# A nanobody against a CRIB domain-containing protein

The target, a CRIB domain-containing protein: MTTTYRLKDGDRVVATSPADFLHQLHIGSRFDSEGTDTEYMHRFAQRLQELEGYFVSTESPDAFLADLVAHGFVIQER

The starting nanobody, numbered sequentially along its chain: QVQLVESGGGLVQPRGSLRLSCAASGFTFNFLRVSWYRQAPGKEREMVSTISLLTERDNYSDSVKGRFTISRDNAKNTVYLHMNSLKPEDTAVYYCNALSSRGNPWGQGTQVTVSS

The predicted pose of the binder on its target:
């Protein structure tokens, strides 16, 4: 089952789970594709804090995505 | 008040190359996304390329895929559009546009002319 996520920055990510959401976000990044999905998640959270001024959990992909939705950065379309 | 300033346009021969720059001047905002648009005479403004400064994902219109590349400076105030294999159809005014929490400014544009 796939879900479409719309990002505040105007991008869209189609994924089957929170872990897949993180993975798709990571592998689609031309300038930040190094390392593991977990390492990417930490780099992303740091950039988000610098640009938007709030924190999101990096304890798991589920918590990461939930916090992005809660702060309005991500809208789940289905 | 932040203004975006495009530069690097000019007259170039077919199959030539140009690099456009989009720089913030004056009061600086943190940007989430920077996009390049173009508008040819008598046509609607169309998206060319875009980059998220947060996700670091880039995208291109079908008409420029494989020929144009968007990039950013590590200093984070300048975004470039690298245009290769230019065609007369690429002739247009090129605008940059930024998305931020504080606004969505446009530049004044830079002319690119590809002569046959």
């Amino acid at each position: 089952m796939t879900t479409t996520y719309r990002l505040k920055d105007g991008d869209r990510v189609v994924a089957t789970s929170p872990a897949d959401f993180l993975h798709q976000l990571h592998i689609g990044s031309r300038f930040d594709s190094e390392g593991t999905d977990t390492e990417y998640m930490h780099r992303f959270a740091q950039r988000l804090q610098e640009l938007e001024g709030y924190f999101v959990s990096t304890e798991s992909p589920d918590a990461f995505l939930a916090d992005l939705v809660a702060h309005g950065f991500v809208i789940q379309e289905r | 008040q932040v203004q975006l300033v495009e530069s690097g346009g000019g007259l170039v021969q077919p199959r030539g190359s140009l690099r456009l720059s989009c720089a913030a001047s004056g009061f600086t905002f943190n940007f989430l996304r920077v996009s390049w648009y173009r508008q040819a005479p008598g046509k609607e403004r169309e998206m060319v390329s875009t980059i998220s400064l947060l996700t670091e994902r880039d995208n291109y219109s079908d008409s420029v895929k494989g020929r144009f590349t968007i990039s950013r400076d590590n200093a984070k105030n300048t975004v470039y559009l690298h245009m290769n294999s230019l065609k007369p159809e690429d002739t247009a005014v090129y605008y940059c546009n930024a998305l931020s929490s504080r606004g969505n400014p446009w530049g004044q544009g830079t002319q690119v002319t590809v002569s046959s």

Nothing was tested at the bench, so every structure and binding effect here is a model's prediction.

## The middle of CDR2

When D58S was introduced into the starting binder, predicted binding weakened. The change removed a negative charge from CDR2, but neither sequence could be placed reliably on the target, so contacts offered no explanation.

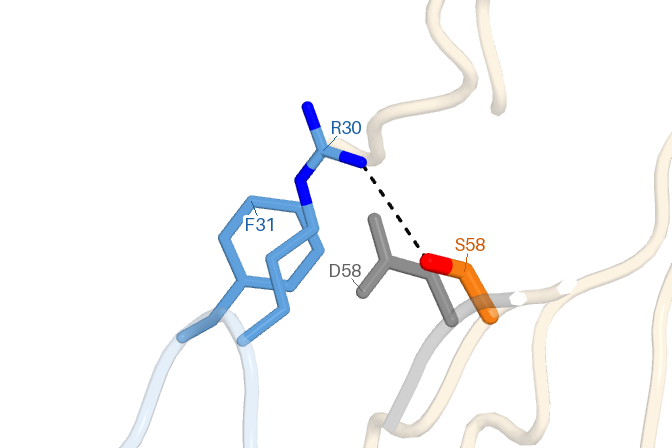
D58S near target Arg30 and Phe31, with the old side chain gray, the new one orange and target residues blue. Each close-up shows one of several predicted models, with close polar atoms joined by dashes; the description keeps to bonds found in a majority of the models.

Swapped into the starting binder, E56G boosted predicted binding, and this mutant became the parent sequence. A defined complex emerged, with the Gly56 backbone hydrogen bonding to the backbone of target loop residues Arg30 and Phe31. Removing the side chain probably let the two chains approach closely.

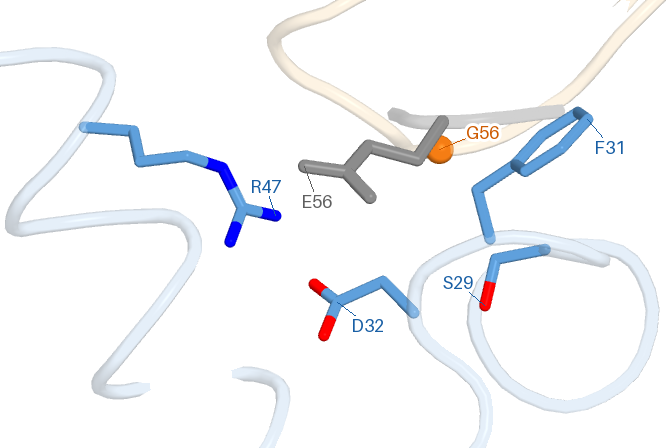
E56G with target Ser29, Phe31, Asp32 and Arg47.

The mutant bearing L32Y, T55S and R57K was predicted to stick worse than the parent sequence. In CDR1, Tyr32 added a hydrogen bond to target Glu52. Ser55 gained polar contacts but lost threonine's packing against target Leu25 and Phe44. Lys57 gave up arginine's salt bridge to target Asp11 and its hydrogen bonds to the Gln24 and Leu25 backbone. The losses may have outweighed the gains, though no change was isolated.

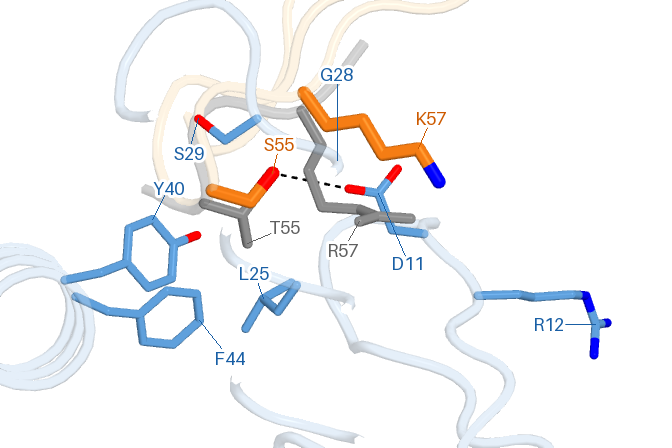
T55S and R57K with target Asp11, Leu25, Gly28, Tyr40 and Phe44.

## The flanks of CDR2

When I51F, D58W and N59K went in together, predicted binding fell sharply and the model found no dependable complex. In the parent sequence, Ile51 and Asp58 both lay against target Phe31, Asp58 formed a salt bridge with target Arg30, and Asn59 hydrogen bonded to target Asp11. Crowding or the lost charge pair could have been responsible.

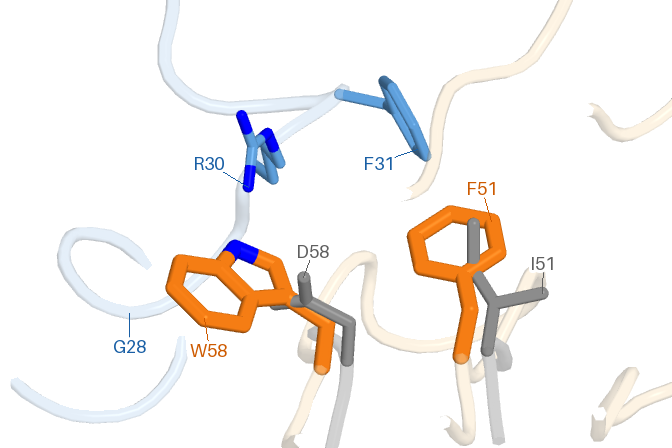
D58W and I51F with target Gly28, Arg30 and Phe31.

On its own, N59L did not appreciably alter predicted binding and was not kept. Leucine replaced the hydrogen bond to target Asp11 with simple packing, while binder Leu53 gained a backbone hydrogen bond to target Arg47. The asparagine's bond thus seemed dispensable.

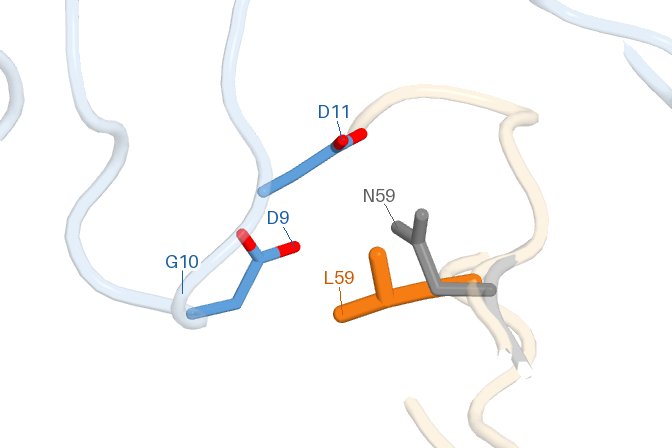
N59L with target Asp9, Gly10 and Asp11.

## Across the binding loops

The binder carrying R33S, D58Y and S101F was predicted to hold the target far worse than the parent sequence, with no reliable placement. Arg33 in CDR1 had rested on target Asp9, and Asp58 had paired with target Arg30, whereas Ser101 in CDR3 had no consistent partner. Removing those complementary charges was a plausible cause.

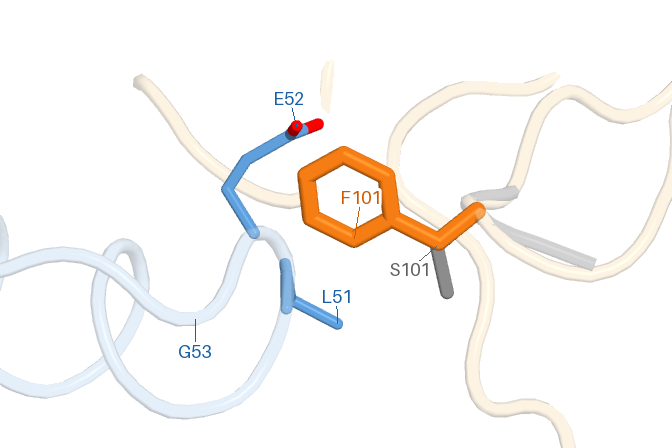
S101F, overlaid on the parent's pose, with target Leu51, Glu52 and Gly53.

When F31L, L53W and N59L were combined, predicted binding improved, making this the new parent sequence. Binder residue 31 only grazed target Leu51 before and after. Trp53 made a backbone hydrogen bond to target Arg47, which leucine had merely brushed, and Leu59 lay against target Asp11. N59L alone had been neutral despite bringing the same Arg47 bond, so the contacts did not clearly explain the gain.

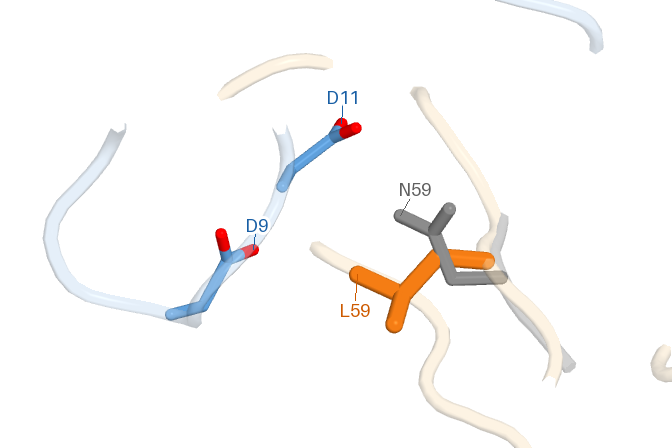
N59L with target Asp9 and Asp11.

Together, W53L, L54F and L59N severely impaired predicted binding and left no convincing complex. Positions 53 and 59 had simply returned to residues tolerated earlier, which cast suspicion on L54F without isolating it. Leu54 had nestled against target helix residues Arg47 and Leu48, with a backbone hydrogen bond to Arg47, and a rigid ring may not have fitted there.

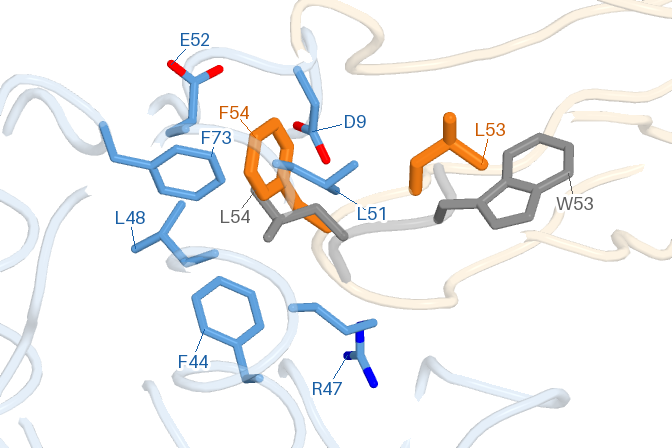
L54F and W53L with target Phe44, Arg47, Leu48, Leu51 and Glu52.

## CDR2 against the target's loops and strand

The G56F mutant was expected to bind much worse than the parent sequence, and its position on the target became uncertain. Like the original glutamate, phenylalanine probably obstructed the close backbone pairing that glycine made with target Arg30 and Phe31.

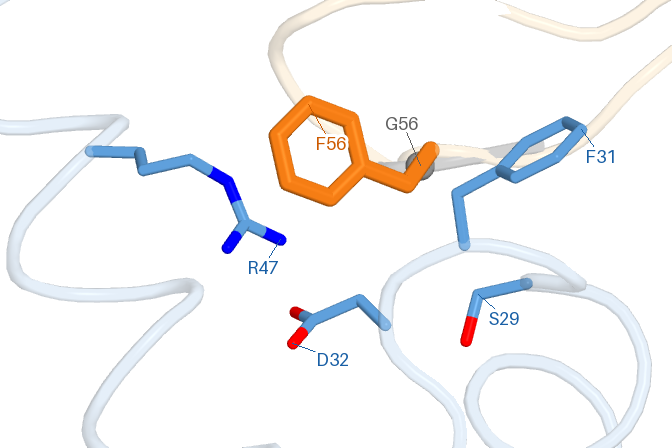
G56F with target Ser29, Phe31, Asp32 and Arg47.

When L59E was introduced, predicted binding dropped steeply and no trustworthy complex remained. Leucine had sat against Asp11 on a target strand, with Asp9 nearby. Since both neutral asparagine and leucine were tolerated, repulsion between like charges was the likely problem.

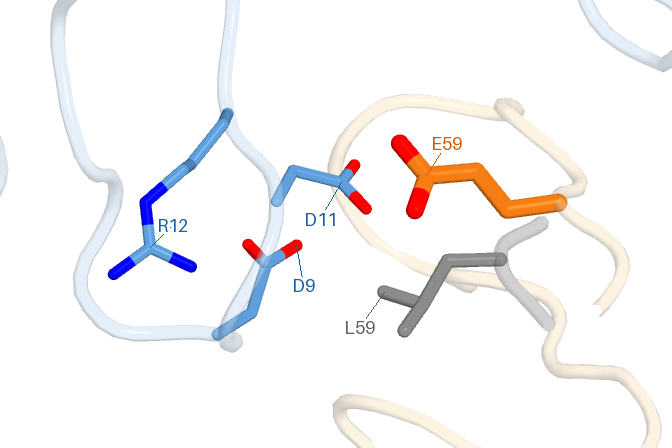
L59E with target Asp9, Asp11 and Arg12.

Swapped into the parent sequence, G56L greatly impaired predicted binding. The binder still docked, and leucine reached target Asp32 and Arg47, but the backbone bonds to target Arg30 and Phe31 disappeared. Binder Ile51 also lost touch with Phe31, and CDR1 contacts shifted, suggesting that the side chain had pried the chains apart.

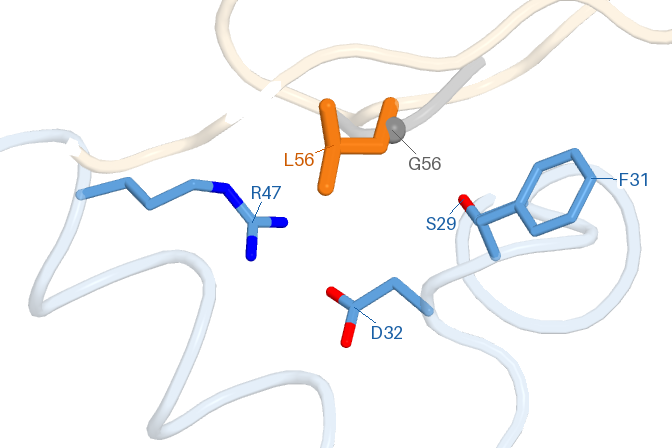
G56L with target Ser29, Phe31, Asp32 and Arg47.

With I51D, the binder was predicted to stick far worse than the parent sequence and could not be docked reliably. Isoleucine had offered a greasy surface to the ring of target Phe31. A charged aspartate would suit that ring poorly and might also disturb the nanobody's own packing.

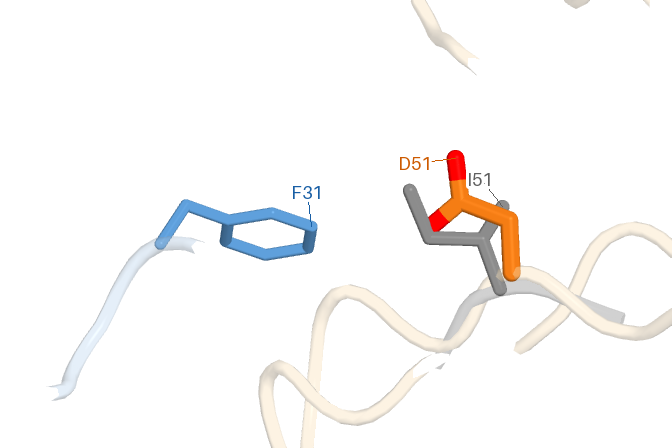
I51D with target Phe31.

## CDR1 and CDR2 together

When R33P, T55I and G56Y were introduced, predicted binding weakened drastically, leaving no settled complex. Arg33 had contacted target Asp9, while Thr55 had touched target Phe44 and made a backbone hydrogen bond to Tyr40. Tyrosine at 56 fitted the pattern of side chains disrupting glycine's backbone pairing, although proline or isoleucine could have contributed.

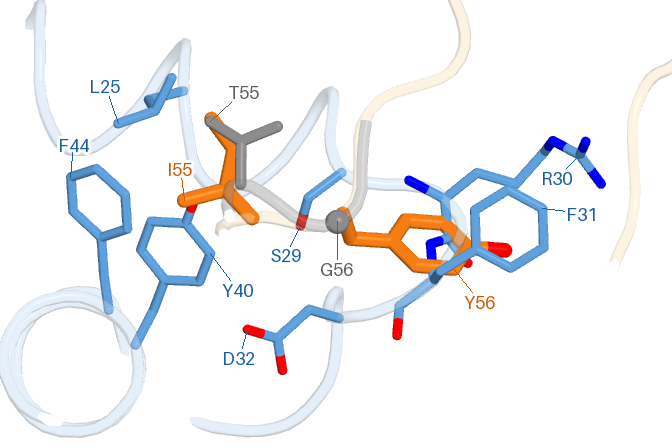
T55I and G56Y, overlaid on the parent's pose, with target Arg30, Phe31, Tyr40 and Phe44.

The combination of L31A, T55S and D58F cut predicted binding heavily. Ala31 still skimmed target Leu51. Ser55 again lost target Phe44, and Phe58 stayed against target Arg30 and Phe31 but could not form the salt bridge. Binder Ile51 and Arg57 also let go of target Phe31 and Leu25, respectively, so the damage appeared to be spread across CDR2.

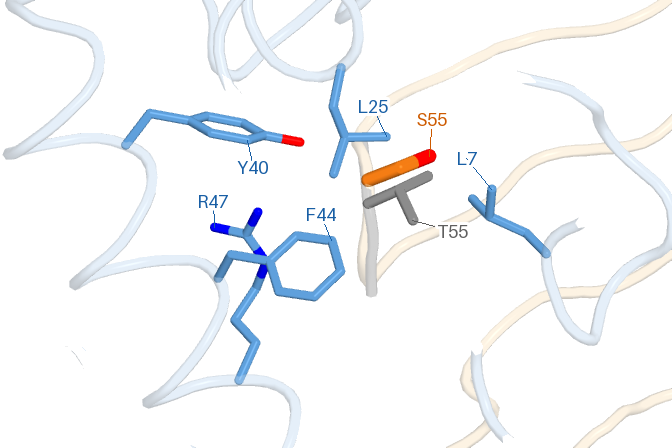
T55S with target Leu25, Tyr40, Phe44 and Arg47.

The mutant bearing I51V, D58N and L59F was expected to bind far more weakly than the parent sequence, and it had no dependable placement. Valine shortened the side chain facing target Phe31, and phenylalanine added bulk beside target Asp11. Asparagine kept aspartate's shape without its charge, again hinting that the salt bridge to target Arg30 mattered.

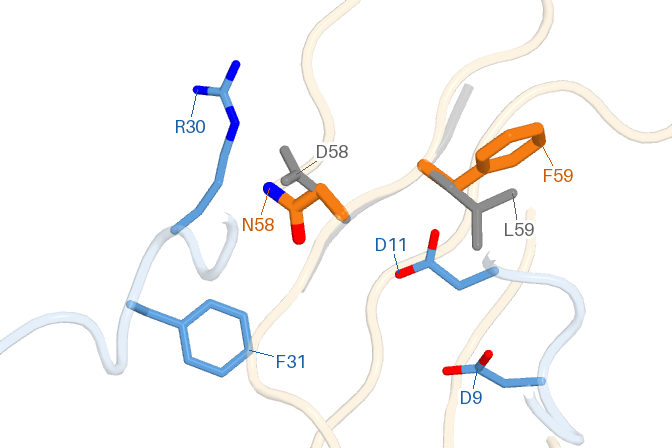
D58N and L59F with target Asp9, Asp11, Arg30 and Phe31.

## Around the target's Phe31, Asp9 and Leu51

When G56T was introduced, predicted binding was much reduced. Threonine kept hydrogen bonds to the backbone of target Arg30 and Phe31 and added packing against Phe31 and Asp32. However, binder Ile51 and Asp58 both lost Phe31, and Arg57 lost its bond to the target Leu25 backbone. Even a small side chain seemed to displace its neighbors.

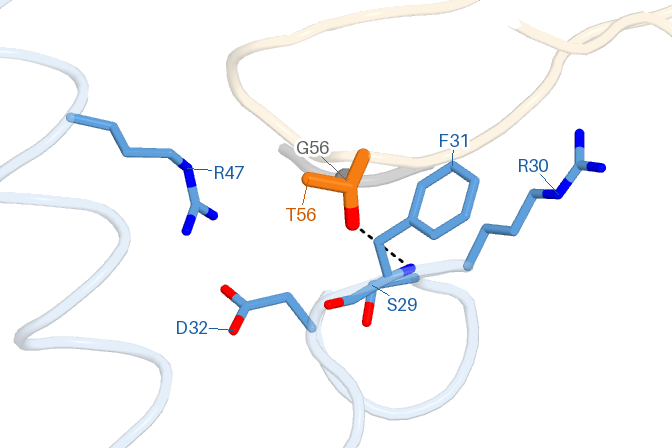
G56T with target Ser29, Arg30, Phe31, Asp32 and Arg47.

In CDR1, the R33L change badly impaired predicted binding, and the model no longer settled on a complex. Arginine had lain against target Asp9 without a salt bridge, but its reach and positive charge probably suited this acidic patch better than leucine did.

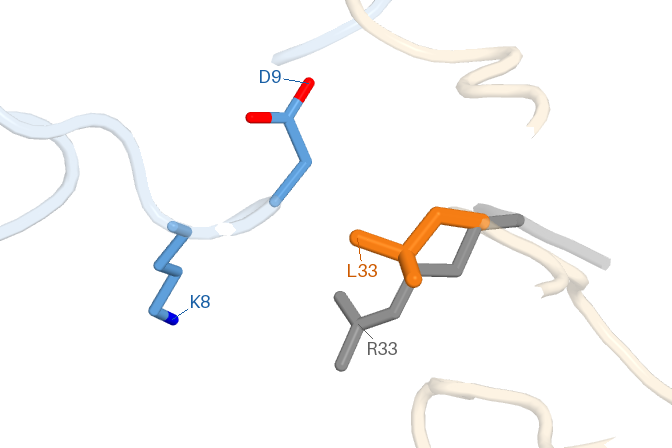
R33L with target Lys8 and Asp9.

The binder bearing L32I was predicted to stick better than the parent sequence, and the change was kept. Leucine had touched target Leu51 and Glu52, whereas isoleucine touched only Leu51. The contacts did not account for the gain, though the branched side chain may have steadied CDR1.

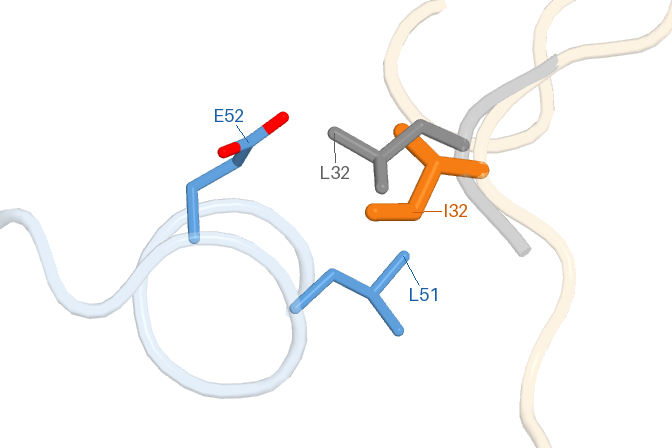
L32I with target Leu51 and Glu52.

## The whole interface

This last mutant was the best overall. It carried F31L, L32I, L53W, E56G and N59L, and was predicted to bind far better than the start, in a confidently modelled complex.

Its sequence: QVQLVESGGGLVQPRGSLRLSCAASGFTFNLIRVSWYRQAPGKEREMVSTISWLTGRDLYSDSVKGRFTISRDNAKNTVYLHMNSLKPEDTAVYYCNALSSRGNPWGQGTQVTVSS

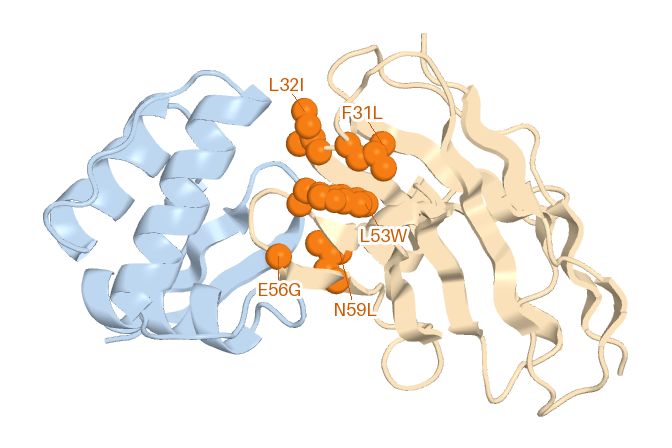
The final complex, with the target pale blue, the binder pale orange and side chains that differ from the start as orange spheres.

## What this target wants

The predictions favored an interface carried by CDR2, with glycine at binder position 56 pairing with the backbone of target Arg30 and Phe31. Around it, they favored hydrophobic Ile51 against target Phe31 and negative Asp58 opposite target Arg30. Framework Ile70 and Arg72 touched the same loop.

Along the target's helices, the preferred design used Leu54 against Arg47, Leu48, Leu51 and Glu52, Thr55 against Tyr40 and Phe44, and Ile32 against Leu51. Facing the target's acidic patch, it placed Arg33 by Asp9, with Arg57 and neutral Leu59 by Asp11. Support for Leu54, Thr55, Arg57 and the Trp53 beside them came from combined changes and was less direct.

The predictions argued against every side chain tried at binder position 56, negative charge at 51 or 59, and giving up the charges at 33 or 58. New contacts offered little when they came at the expense of CDR2's close fit.